Biochemist: The target is an HMA domain-containing protein from Magnetovibrionaceae.

Target sequence: MISDILVLFSAPQSELDMSRAISRLMEIDTSVLAHRKEGSERLLLVKFSPQTVSPNAILQALRGVGFTVSIAGG

Starting nanobody, numbered sequentially: QVQLQESGGGLVQPGGSLRLSCAASGFTFSIEAYRWYRQAPGEEREFVAFIFIPLGLINYADSVKGRFTISRDNGKNTLYLQMNSLKPEDTAVYFCVAQSDWPLPSWGQGTQVTVSS

In silico complex, binder last:
Amino acid sequence: MISDILVLFSAPQSELDMSRAISRLMEIDTSVLAHRKEGSERLLLVKFSPQTVSPNAILQALRGVGFTVSIAGG
Amino acid sequence: QVQLQESGGGLVQPGGSLRLSCAASGFTFSIEAYRWYRQAPGEEREFVAFIFIPLGLINYADSVKGRFTISRDNGKNTLYLQMNSLKPEDTAVYFCVAQSDWPLPSWGQGTQVTVSS
């Protein structure tokens, strides 16, 4: 089973910072994929398996490397 | 679904090199990421490297950085892991993992790498 969340960054992220965020997330679990939501500078669509990783783990991984994030609507 | 077949493992002396290959077949046009993982006996699977195709992102575990290189042949759906300066601690079964937007990641069967004098 695959779930998704939208991660909202508190401020617009540069292309480099967004790539750093994506790289961090892809390291925490093999089920994780992350893409910018329609080229957004603040929204990341994260797909994952809820059997192996939780939304909180996703947020904490990003916060652990210095991002300020929350789950956007939904 | 994607099927993965690893090859290129074997026995090598410390300081030696091996090149692992992973041939992907099936619905390969939708693959967005490849990963290498490894697992030593009695240990949990350990991340080694990934390639995230849409952004051209490549990253490595700290333990292999500077020694291993992940790459792929885009035209043949083949993923590679070049392993240089091998150490006994690199001994493990190495798994290729492919991920598309849907479905869940596919794992290969693994190829054994043994680094021993």

Structural biologist: All structures and effects here are computational predictions, and real binding may differ.

Biochemist: The first step is E to S at position 32, in the binder's CDR1. The glutamate touches target L33 and hydrogen-bonds to target H35.

Structural biologist: Predicted affinity falls, and no reliable pose emerges. Serine is probably too short to keep those contacts.

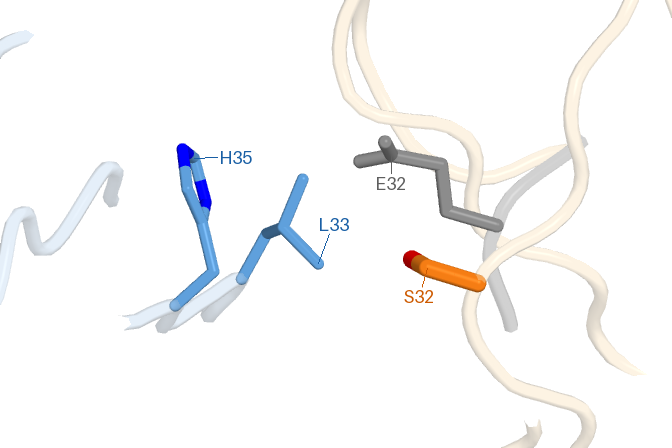
E to S at position 32 near target L33 and H35, with the old side chain gray, the new orange and target residues blue. In every panel, a dashed line is a polar contact in that particular model; the discussion ignores those that don't recur across predictions.

Biochemist: What about F to L at position 52, in CDR2? The ring rests on target I22, M26, L33 and H35.

Structural biologist: That is expected to enhance affinity, and becomes the working design. Leucine only grazes target I22, M26, L33 and A34, so the ring may be bulkier than this spot prefers.

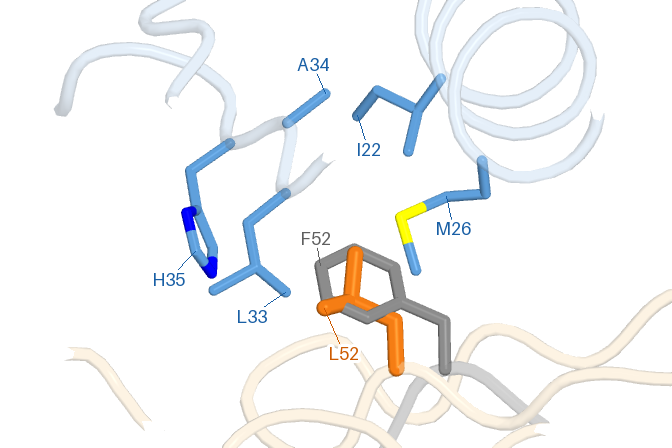
F to L at position 52, with target I22, M26, L33, A34 and H35.

Biochemist: Next is P to S at position 103, a CDR3 residue without lasting target contact.

Structural biologist: Predicted affinity rises sharply, so serine stays. It just brushes target I2, but binder W102 now lies against target I2, D4 and K47. Removing the rigid proline probably lets the loop settle.

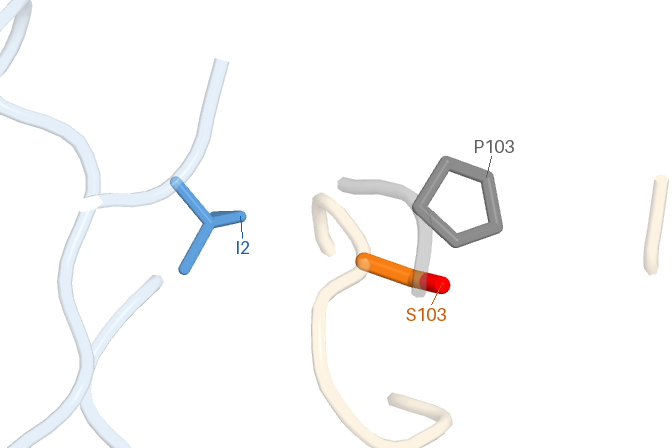
P to S at position 103, with target I2.

Biochemist: And F to S at position 29, in CDR1, where the ring has no steady target contact?

Structural biologist: It is predicted to be harmless, with serine equally uninvolved. The working design stands.

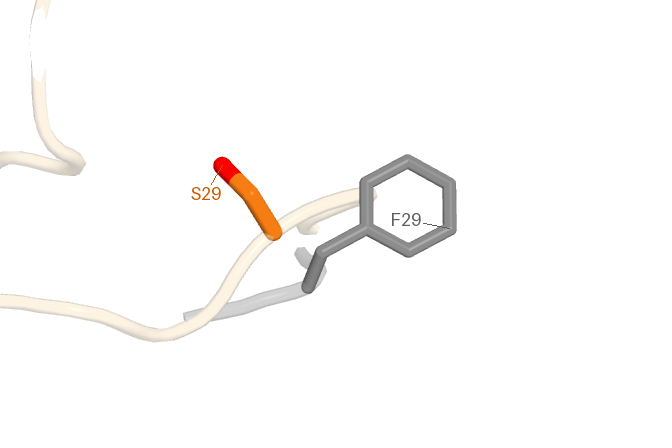
F to S at position 29, with no target residue close enough to draw.

Biochemist: How about W to D at position 102, which covers target I2, D4 and K47?

Structural biologist: Predicted affinity hardly moves, and tryptophan stays. Aspartate forms a salt bridge with target K47, perhaps offsetting the lost packing.

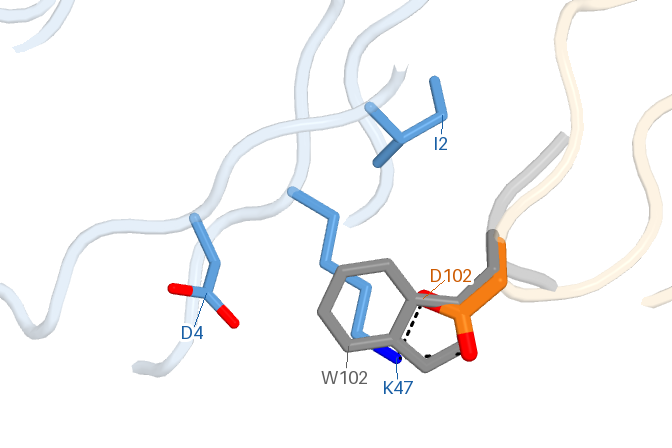
W to D at position 102, with target I2, D4 and K47.

Biochemist: Then F to H at position 50, in CDR2, against target S23 and M26?

Structural biologist: It scores level with the working design and is not kept. Histidine touches the same residues, suggesting that another flat ring can serve.

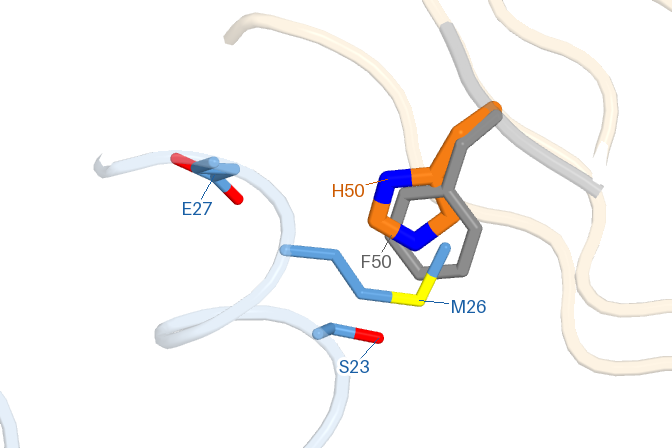
F to H at position 50, with target S23, M26 and E27.

Biochemist: This step combines F to S at position 29, L to N at position 52 and P to I at position 54. Only the leucine has a steady contact, with target M26.

Structural biologist: Together they are predicted to be helpful, and all carry forward. Asparagine still meets target M26, while binder L55 gains target I22 and H35, and binder N59 hydrogen-bonds to target E27. CDR2 may sit better, but no single mutation can take the credit.

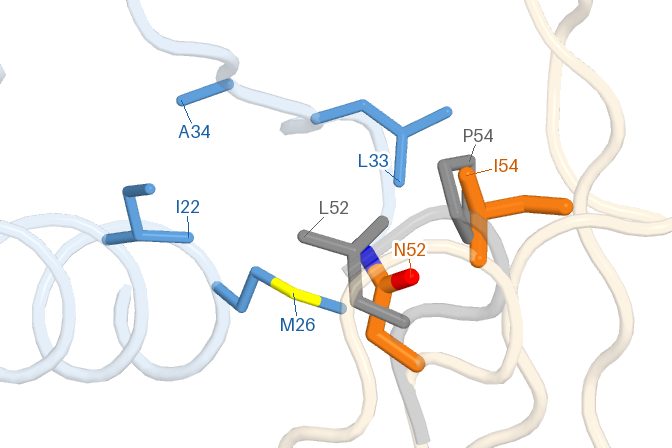
L to N at position 52 and P to I at position 54, with target I22, M26, L33 and A34.

Biochemist: What does E to S at position 32 do now? The glutamate still contacts target L33 and H35.

Structural biologist: It scores far below the working design, with no dependable pose. This version also seems to rely on the glutamate's reach.

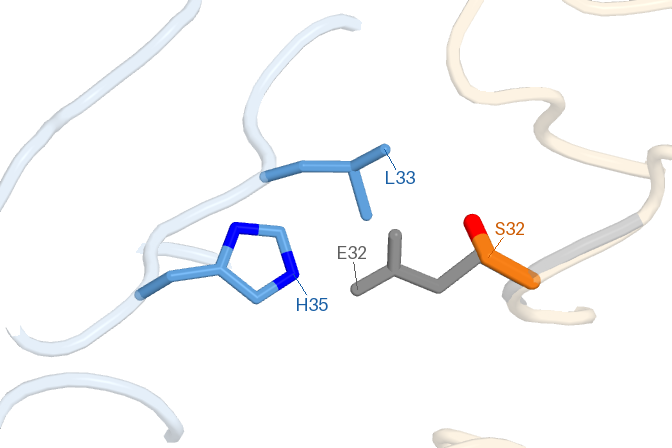
E to S at position 32, laid onto the earlier pose, with target L33 and H35.

Biochemist: Now take E to S at position 32, L to A at position 55 and S to A at position 100. The glutamate contacts target L33 and H35, the leucine target I22 and H35, and the serine skims target L33.

Structural biologist: Predicted affinity rises, making this the working design. Binder S32 grazes target L33, binder A55 keeps target H35, and binder A100 has no steady partner. Binder I54 now covers target L33 and H35, and binder N52 hydrogen-bonds to the backbone of target A34. CDR2 may be taking over the glutamate's job, which would explain why its loss is tolerated in this combination.

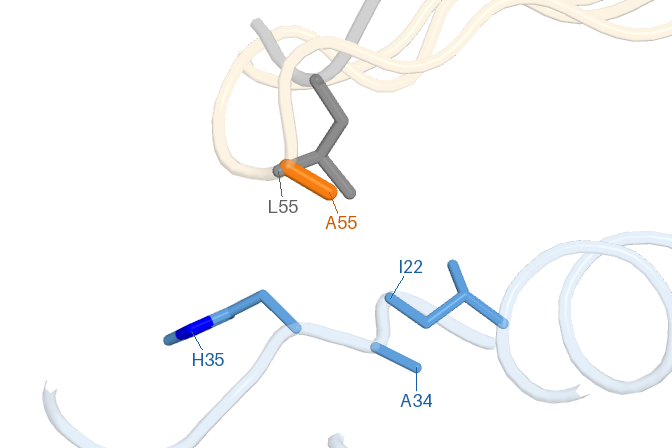
L to A at position 55, with target I22, A34 and H35.

Biochemist: Consider R to H at position 35, N to E at position 52 and L to G at position 104. The arginine, in CDR1, hydrogen-bonds to the backbone of target M26, D29, T30 and V32. The asparagine contacts target M26 and A34, and the leucine target I2.

Structural biologist: The set is expected to reduce affinity greatly, and gives no trustworthy pose. Histidine probably cannot reproduce arginine's reach to those carbonyls, though the other mutations could also be responsible.

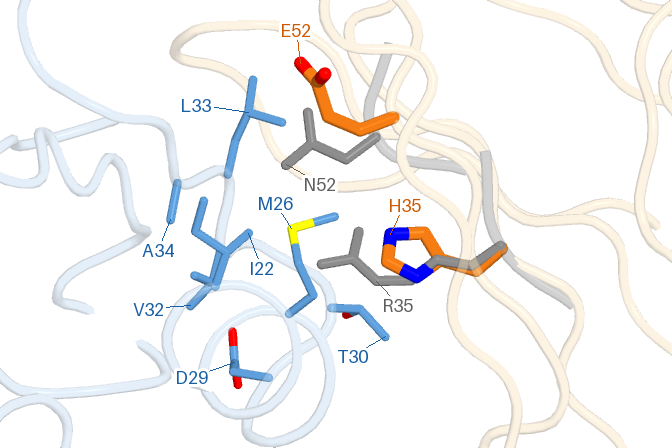
R to H at position 35 and N to E at position 52, laid onto the earlier pose, with target M26, D29, T30, V32 and A34.

Biochemist: What about I to F at position 54, which sits on target L33 and H35?

Structural biologist: Predicted affinity falls. The ring keeps target H35 but loses L33, so the branched side chain seems to fit better.

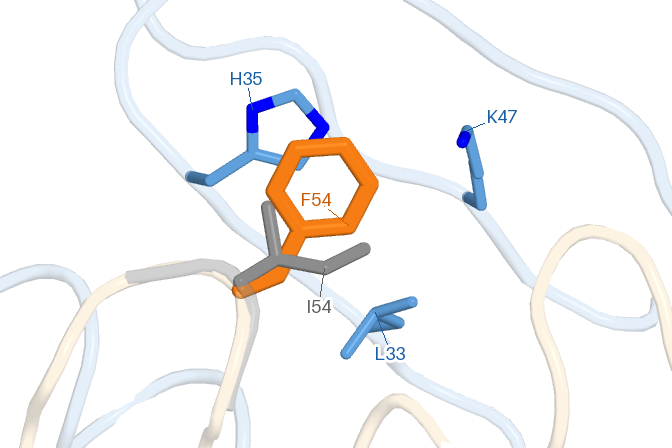
I to F at position 54, with target L33, H35 and K47.

Biochemist: And F to I at position 50, against target S23 and M26?

Structural biologist: That is predicted to be very harmful. Isoleucine keeps only target M26, and binder N59 loses its hydrogen bond to target S23, though it gains one to E27. Since histidine was tolerated earlier, flat shape may matter more than hydrophobicity against this helix.

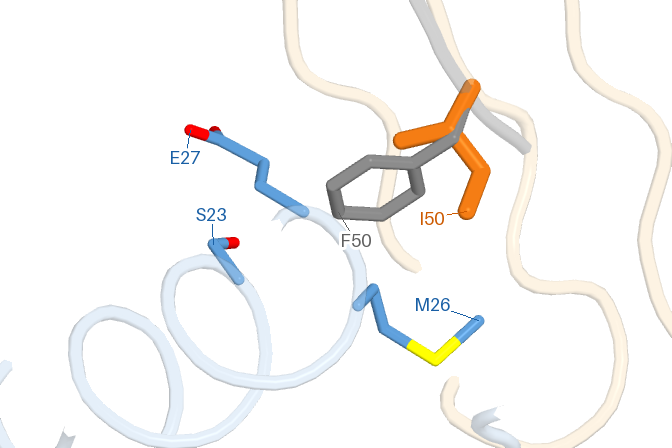
F to I at position 50, with target S23, M26 and E27.

Biochemist: Next come F to Y at position 50, A to F at position 55 and Q to D at position 99. The phenylalanine touches target S23 and M26, the alanine target H35, and the glutamine hydrogen-bonds to the backbone of target S31.

Structural biologist: This scores far below the working design. The pose shifts, putting binder Y50 against target M26, L33 and H35. Binder D99 lacks the glutamine's hydrogen bond, and binder R35 loses its own to target M26. Added bulk and lost anchoring could both contribute.

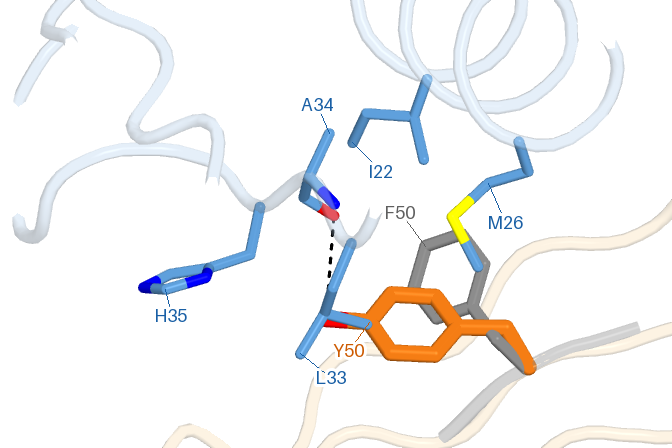
F to Y at position 50, with the old binder laid onto the new pose, near target M26, L33 and H35.

Biochemist: And F to Y at position 50 alone, starting from the same contacts with target S23 and M26?

Structural biologist: Predicted affinity falls, though less steeply. Tyrosine keeps both and adds a hydrogen bond to target S23, so the contacts don't explain the drop.

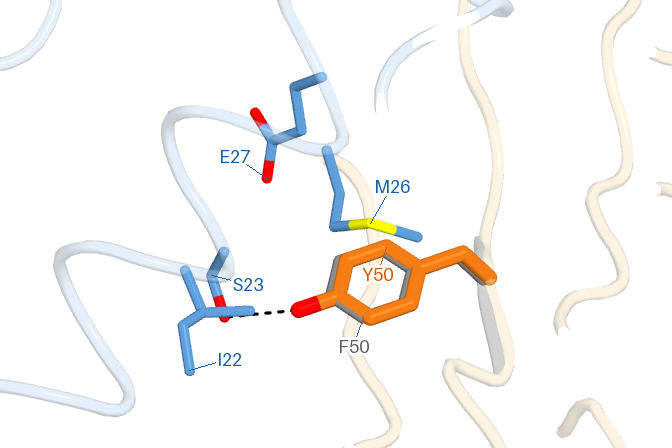
F to Y at position 50, with target I22, S23, M26 and E27.

Biochemist: How about Q to A at position 99, W to D at position 102 and L to I at position 104? The glutamine bonds to target S31, the tryptophan covers target I2, D4 and K47, and the leucine touches target I2.

Structural biologist: They are expected to reduce affinity substantially. Alanine has no steady contact, aspartate pairs with target K47, and isoleucine only brushes target M1 and I2. The aspartate alone was neutral earlier, so the other mutations, or the combined loss of contacts, seem likelier causes.

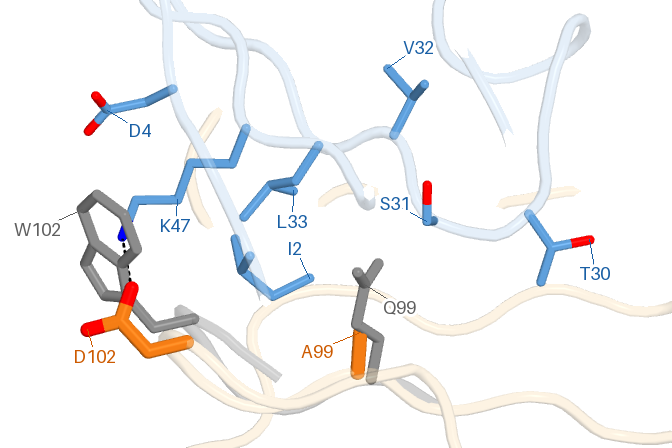
W to D at position 102 and Q to A at position 99, with target I2, D4, S31 and K47.

Biochemist: Then R to S at position 35, Q to N at position 99 and L to F at position 104? The arginine and glutamine hold the target backbone around T30 and S31, and the leucine meets target I2.

Structural biologist: Predicted affinity falls sharply, with no credible pose. Shortening both hydrogen-bond donors probably releases that loop, although the phenylalanine may contribute.

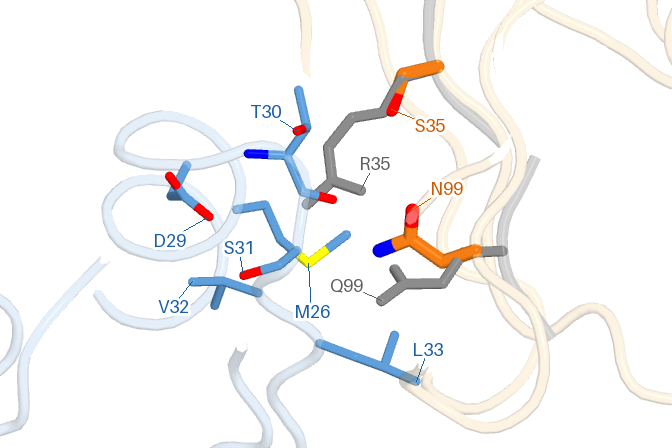
R to S at position 35 and Q to N at position 99, laid onto the earlier pose, with target M26, D29, T30, S31 and V32.

Biochemist: Which design comes out best?

Structural biologist: The working design from step nine, which scores far above the start and has a confidently predicted interface.

Its sequence: QVQLQESGGGLVQPGGSLRLSCAASGFTSSISAYRWYRQAPGEEREFVAFINIIAGLINYADSVKGRFTISRDNGKNTLYLQMNSLKPEDTAVYFCVAQADWSLPSWGQGTQVTVSS

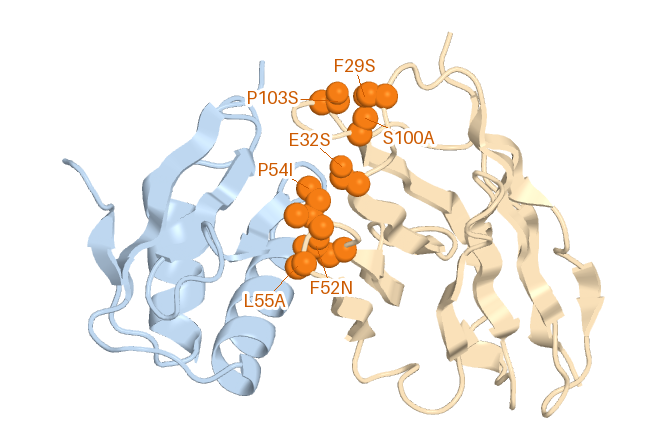
The final complex, with the target pale blue, the binder pale orange and side chains that differ from the start as orange spheres.

Biochemist: So what does this target want from a binder?

Structural biologist: The predictions favor long hydrogen-bond donors, binder R35 and Q99, reaching the target backbone between M26 and V32, although both were only changed alongside other residues. Binder Y37, P105 and W107 surround target T30.

Against target S23 and M26, they favor phenylalanine or histidine at binder position 50. Binder N52 bonds to the backbone of target A34, while binder I54 and A55 provide compact packing around target L33 and H35.

In CDR3, they favor serine over proline at 103, with binder L104 on target I2, binder D101 paired with target K47, and tryptophan or aspartate at 102.

They argue against isoleucine or tyrosine at binder position 50, phenylalanine at 54, combinations that shorten 35 or 99, and serine at 32 without accompanying changes.